# Side-chain swaps in a minibinder against a bacterial PTS EIIA domain

The starting design was a helical minibinder of 67 residues, modelled against a bacterial PTS EIIA type-2 domain-containing protein. All structures and binding effects described here came from computation, not from experiment.

Target sequence: MELFREDLIKLKYFALDKKSCLSEMVEYLVEKNIVKSHDDFFRAIMERESIMSTGIGKGVAIPHARSNVVNEFKILVYILDNELDFEAIDEQPVKIIFMIAVPEAKKEEYMKVLSSISNFLRAEEKREKLLHLSDKKEILKILKEIES

Starting binder sequence: MTSAEIAGMKEKYDAKIKQVKTKREANALFEELQNMYKAADSDELTRALENLIDKLLSHLYDLPNDQ

Predicted complex (target, then binder):
């Protein structure tokens, strides 16, 4: 299953705050026809965030939601130019955001994909590559490891 | 499952998640929860299992890689 795409990787993004960053990420998914409705998907993302921050530590956030307004199972990757207060569970700022958009029908795939992303991002080597590579094609190549 | 049974399940697995010490244990518990999630036939149970799996994955994320 193709989860990553070169045009779904944004480098050196300057994030003003958590909520505006997440809202813009959702708007970008709408522009790419991954998501049908900004407000519905943004609400789903923020409802998930309200349970427990997806800022899971070590500079990483994985905002995610399964929703009927998602057309394709895709992951939008932002590598930030600044440090963002994401209310992360380790109280550290975030620089890597994987927004995971899950179609309603992909329930079985959903949690397995989250597990694969979490395992990938636990590796310091992988996080360092994402932060320092400037070529989206090289980044995509590394991210394709999650699709295996 | 009834709401009372779901609450009992949440308490049981919250406790199991806290006992996980290794990546191997986390992966085993993940497969158990994932099997229950695939079989879930109500919105309440589906949401409860999603929340438990999220908690497990956050816990696993923080575990040392060599365990």
């Amino acid at each position: 299953m193709e989860l990553f795409r070169e045009d779904l990787i944004k480098l050196k993004y300057f994030a003003l705050d958590k909520k505006s960053c997440l809202s813009e990420m959702v708007e970008y998914l709408v522009e790419k026809n991954i998501v049908k409705s900004h407000d519905d998907f943004f609400r789903a993302i923020m409802e998930r965030e309200s349970i427990m921050s997806t800022g899971i530590g070590k500079g990483v956030a994985i905002p995610h939601a399964r929703s009927n307004v998602v057309n394709e199972f895709k992951i939008l990757v932002y590598i930030l130019d600044n440090e963002l207060d994401f209310e992360a569970i380790d109280e550290q700022p975030v620089k890597i955001i994987f927004m995971i958009a899950v179609p309603e029908a992909k329930k079985e795939e959903y949690m397995k994909v989250l597990s694969s992303i979490s395992n990938f991002l636990r590796a310091e080597e992988k996080r360092e590559k994402l932060l320092h590579l400037s070529d989206k094609k090289e980044i995509l190549k590394i991210l394709k490891e999650i699709e295996s | 499952m009834t709401s009372a049974e779901i609450a009992g399940m949440k308490e049981k697995y919250d406790a199991k998640i806290k006992q996980v010490k290794t990546k191997r244990e986390a992966n085993a518990l993940f497969e158990e929860l994932q099997n229950m999630y695939k079989a879930a036939d109500s919105d309440e149970l589906t949401r409860a299992l999603e929340n438990l799996i999220d908690k497990l994955l956050s816990h696993l994320y923080d575990l040392p890689n060599d365990q």

The binder lay against the target with its second and third helices. Helix 2 met the target helix around Lys107, Glu108, Met111 and Lys112. On helix 3, binder Glu50 and Asp54 formed salt bridges with target Arg66 and Arg48, while binder Tyr61 reached the target loop from Ile56 to Lys58. The binder's tail hydrogen-bonded to target Arg122.

Each round made one swap in the incumbent, the best design up to that point.

## Round 1: Leu63Phe

Leu63Phe, in the binder's tail, weakened predicted binding. Leucine had held target Arg122 through a backbone hydrogen bond, whereas phenylalanine only grazed that residue, and the bond from neighbouring binder Pro64 also disappeared. The ring may have shifted the tail, since a side chain can influence where its backbone lies. The starting design remained the incumbent.

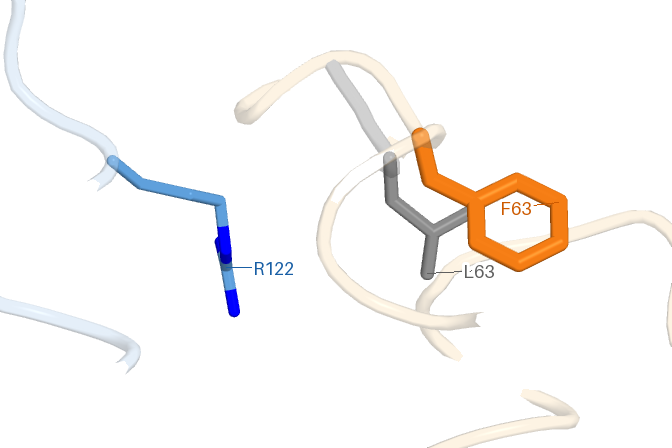
Leu63Phe beside target Arg122, with the old side chain in gray, the new one in orange and the target in blue. Dashes in these pictures mark polar contacts in a single prediction; the discussion ignores those that don't recur across predictions.

## Round 2: Ala40Gln

Ala40Gln had a strongly negative predicted effect and was dropped. In the loop after helix 2, alanine had made a backbone hydrogen bond to target Lys107. With glutamine, the binder could not be placed reliably on the target. The loop may have lacked room for a longer side chain, but there were no trustworthy new contacts to confirm this.

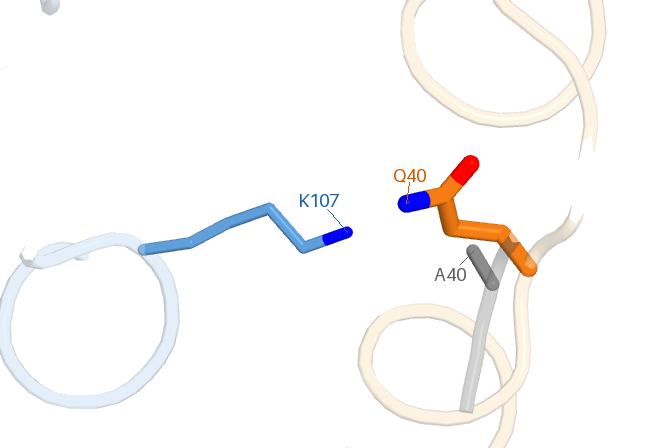
Ala40Gln shown with target Lys107.

## Round 3: Tyr37Trp

With Tyr37Trp on helix 2, predicted binding was far weaker. Tyrosine had rested against target Lys107 and Met111, with its backbone hydrogen-bonded to the lysine. The tryptophan variant yielded no dependable model of the complex and was discarded. Both residues are aromatic, but the larger double ring perhaps did not fit.

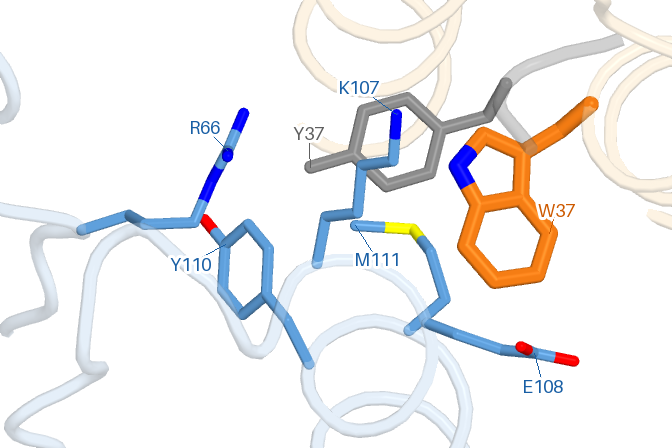
Tyr37Trp among target Arg66, Lys107, Glu108, Tyr110 and Met111.

## Round 4: Gln34Phe

Gln34Phe, also on helix 2, made predicted binding much stronger. Glutamine had touched target Lys112 and hydrogen-bonded to the backbone of target Glu108. Phenylalanine gave up that bond but lay against both residues and target Met111, which binder Phe30 no longer contacted.

Methionine and the carbon stems of glutamate and lysine can together present a nonpolar surface, and covering it probably outweighed the lost bond. This variant became the incumbent.

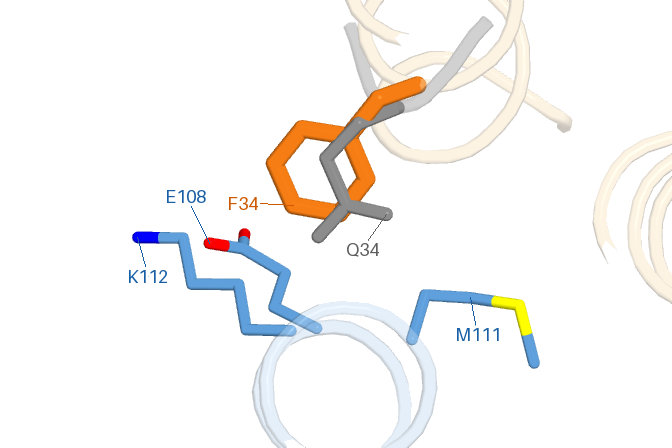
Gln34Phe with target Glu108, Met111 and Lys112.

## Round 5: Tyr61Ser

For Tyr61Ser, near the end of helix 3, the predicted effect was large and negative. Tyrosine had contacted target Ile56, Gly57, Lys58, Leu121 and Arg122, and hydrogen-bonded to the Gly57 backbone. Serine scarcely reached Ile56 and Arg122, and binder Leu63 lost its bond to that arginine. So small a side chain presumably left the site unfilled, and tyrosine stayed.

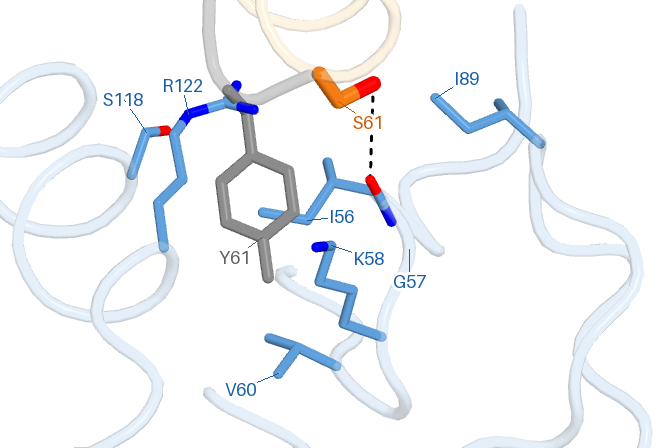
Tyr61Ser near target Ile56, Gly57, Lys58 and Arg122.

## Round 6: Tyr61His

Tyr61His left predicted binding far weaker as well, and was rejected. Histidine preserved much of tyrosine's packing and the bond to target Gly57, but lost the contact with target Lys58 and the backbone bond to target Arg122. The penalty was large for such modest changes, suggesting that the site needed tyrosine's full reach and surface.

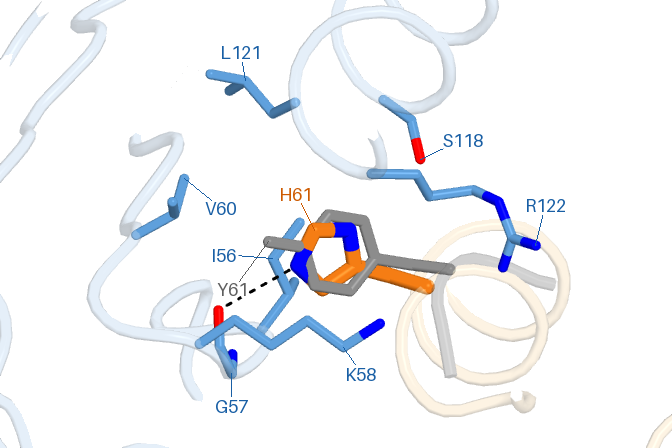
Tyr61His with target Ile56, Gly57, Lys58, Leu121 and Arg122.

## Round 7: Asp54Val

Asp54Val, midway along helix 3, had a negative predicted effect. Aspartate had formed a salt bridge with target Arg48 and a hydrogen bond with target His64. Valine merely leaned on the histidine, probably leaving this polar patch without a suitable partner. The incumbent kept its aspartate.

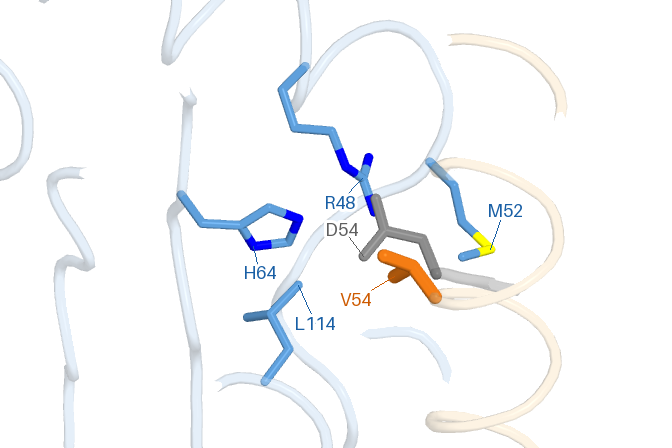
Asp54Val beside target Arg48, Met52, His64 and Leu114.

## Round 8: Thr46Arg

Thr46Arg sharply weakened predicted binding and was set aside. Early in helix 3, threonine had sat against target Lys107. Arginine kept that contact but brought two positive charges together, and the backbone bonds from binder Tyr37 to target Lys107 and from binder Tyr61 to target Arg122 were lost. Repulsion and bulk may both have unsettled the interface.

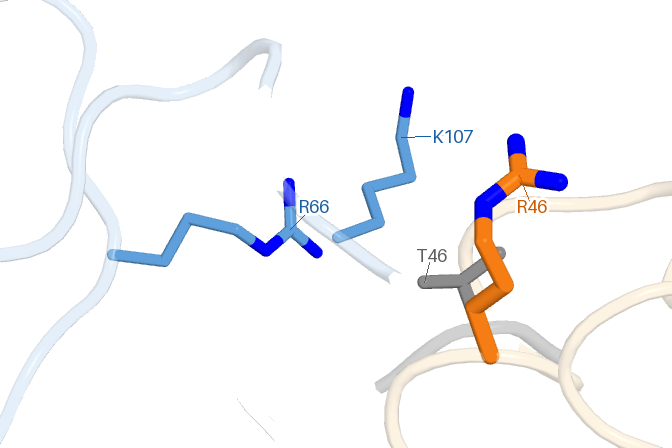
Thr46Arg near target Arg66 and Lys107.

## Round 9: Asp54Thr

After Asp54Thr, predicted binding was about the same, so the incumbent stood. Threonine replaced the salt bridge to target Arg48 with a hydrogen bond and lost touch with target His64. Elsewhere, binder Asn51 met target Ile51, while binder Thr46 left target Lys107.

Threonine resembles valine in shape but carries a hydroxyl. Their different outcomes suggested that a polar partner for Arg48 mattered more than a negative charge.

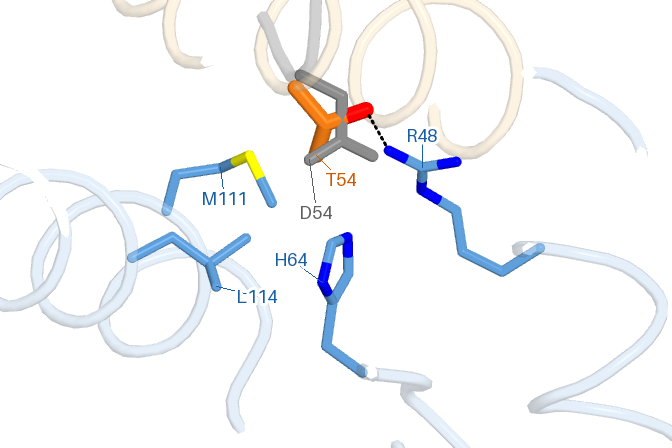
Asp54Thr with target Arg48, His64, Met111 and Leu114.

## Round 10: Tyr37Gln

Tyr37Gln produced a large negative predicted effect and was not kept. In the incumbent, tyrosine lay against target Lys107 and Met111 and hydrogen-bonded with the lysine. Glutamine left the binder's placement uncertain. Together with the tryptophan result, this implied a need for tyrosine's particular shape, which neither a bigger ring nor a flexible polar chain supplied.

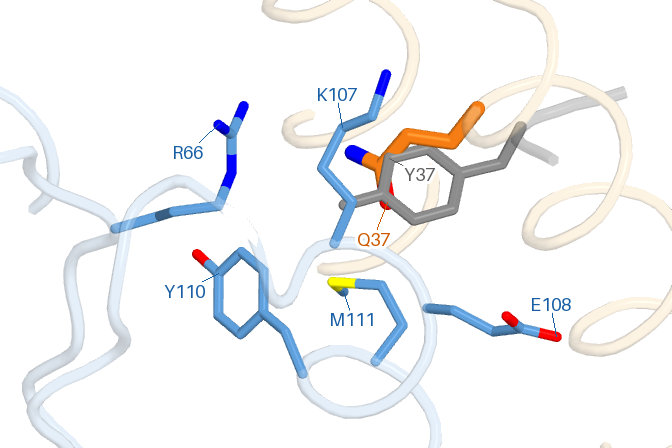
Tyr37Gln among target Arg66, Lys107, Glu108, Tyr110 and Met111.

## Round 11: Thr46Asp

Thr46Asp gave weaker predicted binding. Aspartate retained threonine's contact with target Lys107 and added salt bridges to it and to target Arg66, so the contacts did not explain the result. The cost of stripping water from a charged group may have contributed. Threonine, having outranked residues of either charge, stayed.

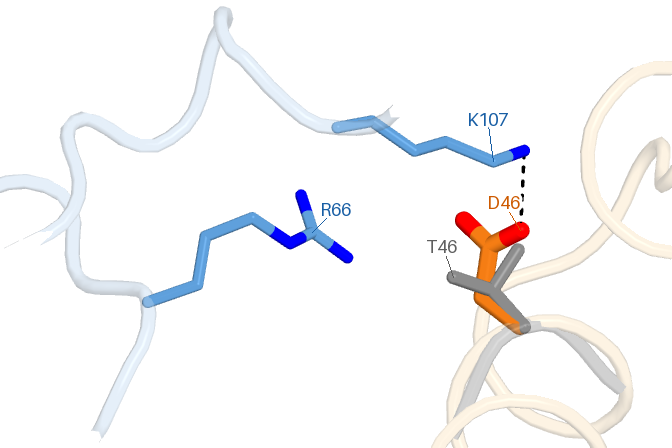
Thr46Asp shown with target Arg66 and Lys107.

## Round 12: Leu63Tyr

With Leu63Tyr in the tail, predicted binding became much weaker, and leucine was retained. The position kept its backbone bond to target Arg122, but binder Tyr61 lost its hydrogen bonds to target Gly57 and Arg122. As with phenylalanine, an aromatic ring here seemed to disturb neighbouring contacts while adding none.

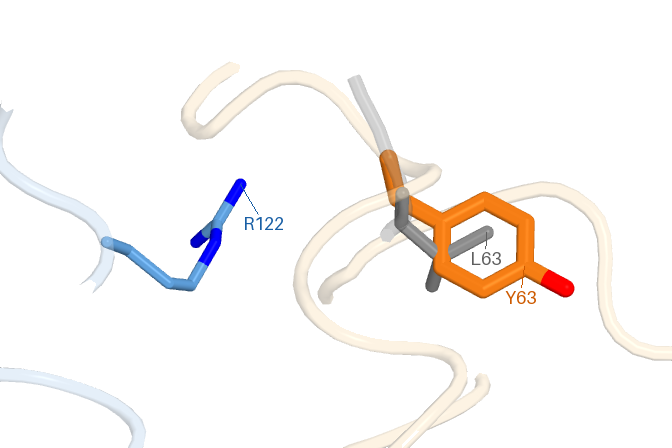
Leu63Tyr beside target Arg122.

## Round 13: Ile53Lys

Ile53Lys, on helix 3, was strongly negative in its predicted effect. Isoleucine had made a hydrophobic contact with target Met111, and no reliable bound arrangement emerged with lysine. Placing a charge against that nonpolar surface was probably costly. The incumbent was unchanged.

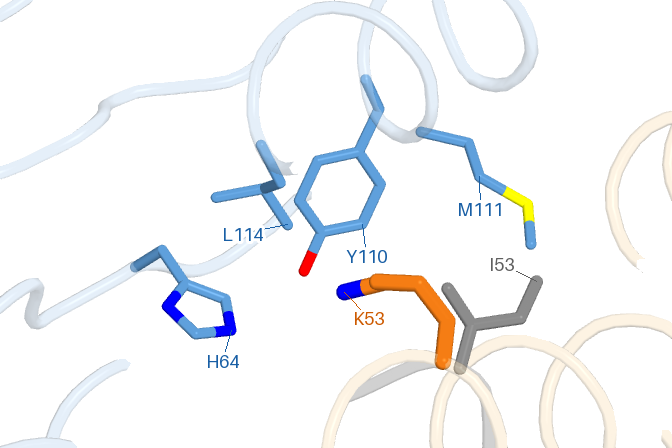
Ile53Lys near target His64, Tyr110, Met111 and Leu114.

## Round 14: Ser58Thr

Ser58Thr strengthened predicted binding. From helix 3, serine had only brushed target Met52, Ile56 and Ile89, whereas threonine settled against Met52 and Ile56. Its extra methyl group plausibly filled a small gap beside these hydrophobic loop residues. Binder Lys23 also gained a hydrogen bond to target Asn119. The incumbent now carried Gln34Phe + Ser58Thr.

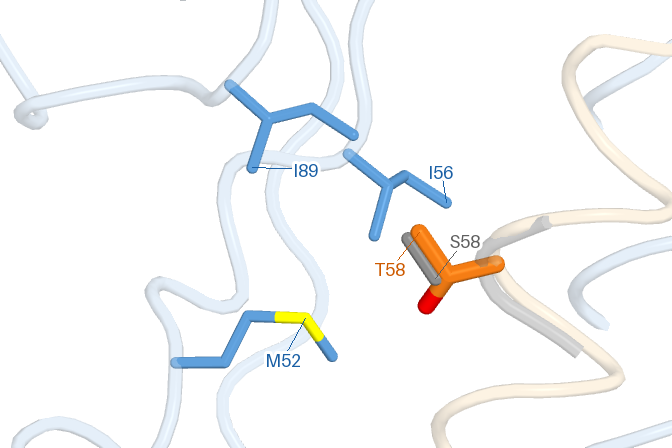
Ser58Thr with target Met52, Ile56 and Ile89.

## Round 15: Leu60Arg

Leu60Arg, late in helix 3, had a positive predicted effect. Leucine had offered only a backbone bond to target Arg122. Arginine kept it and added hydrogen bonds to target Ser115, at both side chain and backbone, and to target Ser118. Its length and multiple donor groups appeared to suit these uncharged polar partners. The swap joined the incumbent.

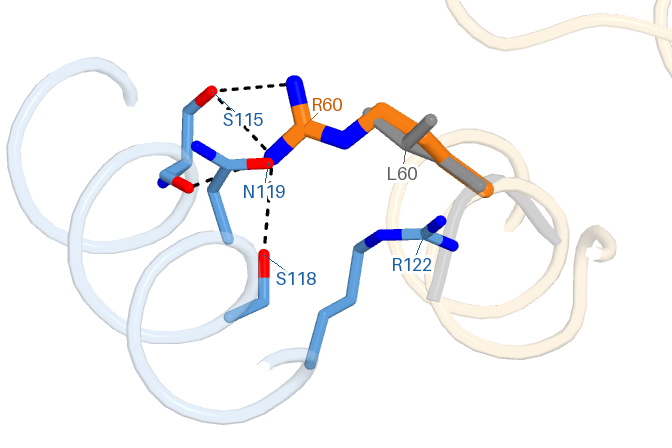
Leu60Arg alongside target Ser115, Ser118, Asn119 and Arg122.

## Round 16: Asp62Glu

Asp62Glu left predicted binding essentially unchanged and was not carried forward. At the end of helix 3, aspartate had been in marginal contact with target Arg122, while the longer glutamate reached target Ile89. That contact, made with no change in charge, apparently added little.

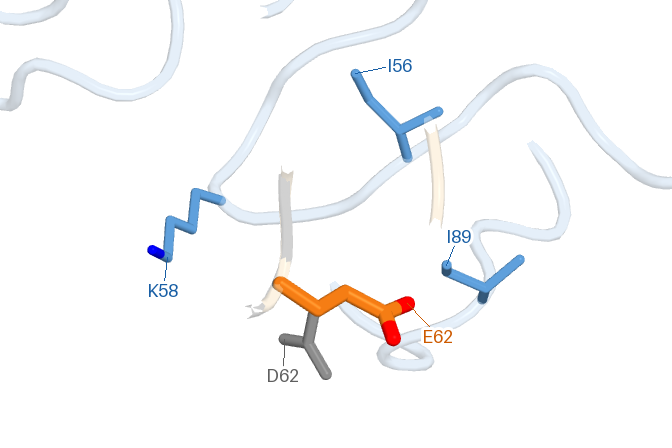
Asp62Glu near target Ile56, Lys58 and Ile89.

## Round 17: Tyr61Arg

Tyr61Arg made predicted binding far weaker and was discarded. Arginine touched target Ile56 and bonded to its backbone, but gave up tyrosine's broader packing and its bond to target Gly57. It also placed a positive charge near target Lys58, and binder Ala40, Arg60 and Pro64 lost hydrogen bonds. Poorer fit and repulsion probably acted together.

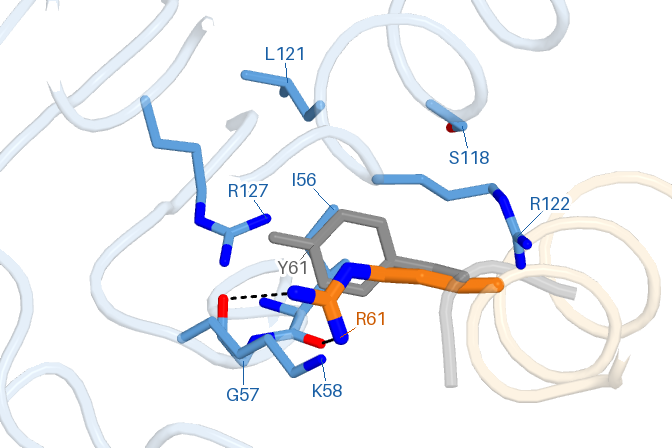
Tyr61Arg among target Ile56, Gly57, Lys58, Leu121, Arg122 and Arg127.

## Round 18: Phe30Trp

For Phe30Trp on helix 2, the predicted effect was roughly neutral. Tryptophan kept phenylalanine's contact with target Ser115 and extended to target Lys112, while binder Asp54 gained packing against target His64. The position seemed to tolerate a larger ring without rewarding it, and phenylalanine remained.

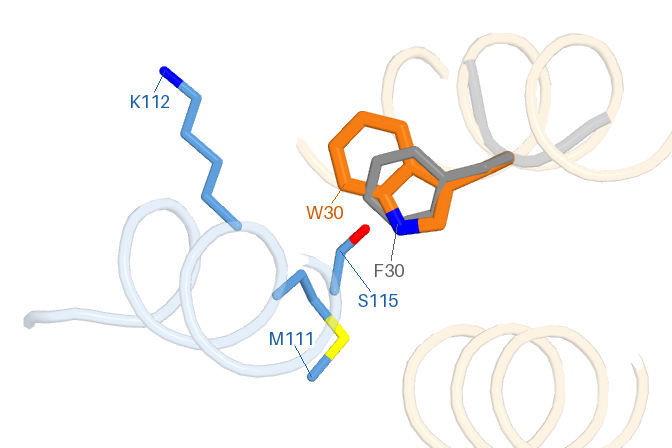
Phe30Trp with target Met111, Lys112 and Ser115.

## The final design: Gln34Phe + Ser58Thr + Leu60Arg

The best design overall carried Gln34Phe + Ser58Thr + Leu60Arg, and its predicted binding was far stronger than that of the start. Its interface was modelled with confidence.

Final binder sequence: MTSAEIAGMKEKYDAKIKQVKTKREANALFEELFNMYKAADSDELTRALENLIDKLLTHRYDLPNDQ

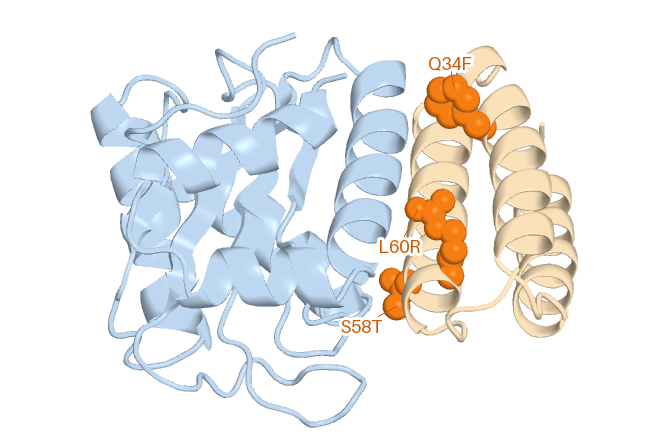
The whole final complex, with the target in pale blue, the binder in pale orange and the side chains changed by Gln34Phe + Ser58Thr + Leu60Arg as orange spheres.

## What this target wants from a binder

The predictions favored two tyrosine anchors on the binder: Tyr37 against target Lys107 and Met111, and Tyr61 between the target's Gly57 loop and Arg122. Every replacement tried at either position carried a large predicted penalty. They also favored hydrophobic cover for target Met111 from binder Phe34 and Ile53, and a modest side chain, binder Thr58, against target Met52.

At polar sites, the predictions favored well-placed hydrogen-bonding groups: aspartate or threonine at binder position 54 for target Arg48, and arginine at binder position 60 for target Ser115 and Ser118. Binder Glu50 and Leu57 also sat in the final interface but were never varied, while positions 30 and 62 each tolerated a conservative swap.

On the binder, the predictions argued against glutamine in place of the small Ala40, either charge tried at position 46, lysine at 53, valine at 54 and aromatic rings at 63. Extra contacts, even salt bridges, did not guarantee stronger predicted binding. The favored swaps matched the nearby target surface in size and chemistry while leaving both tyrosine anchors in place.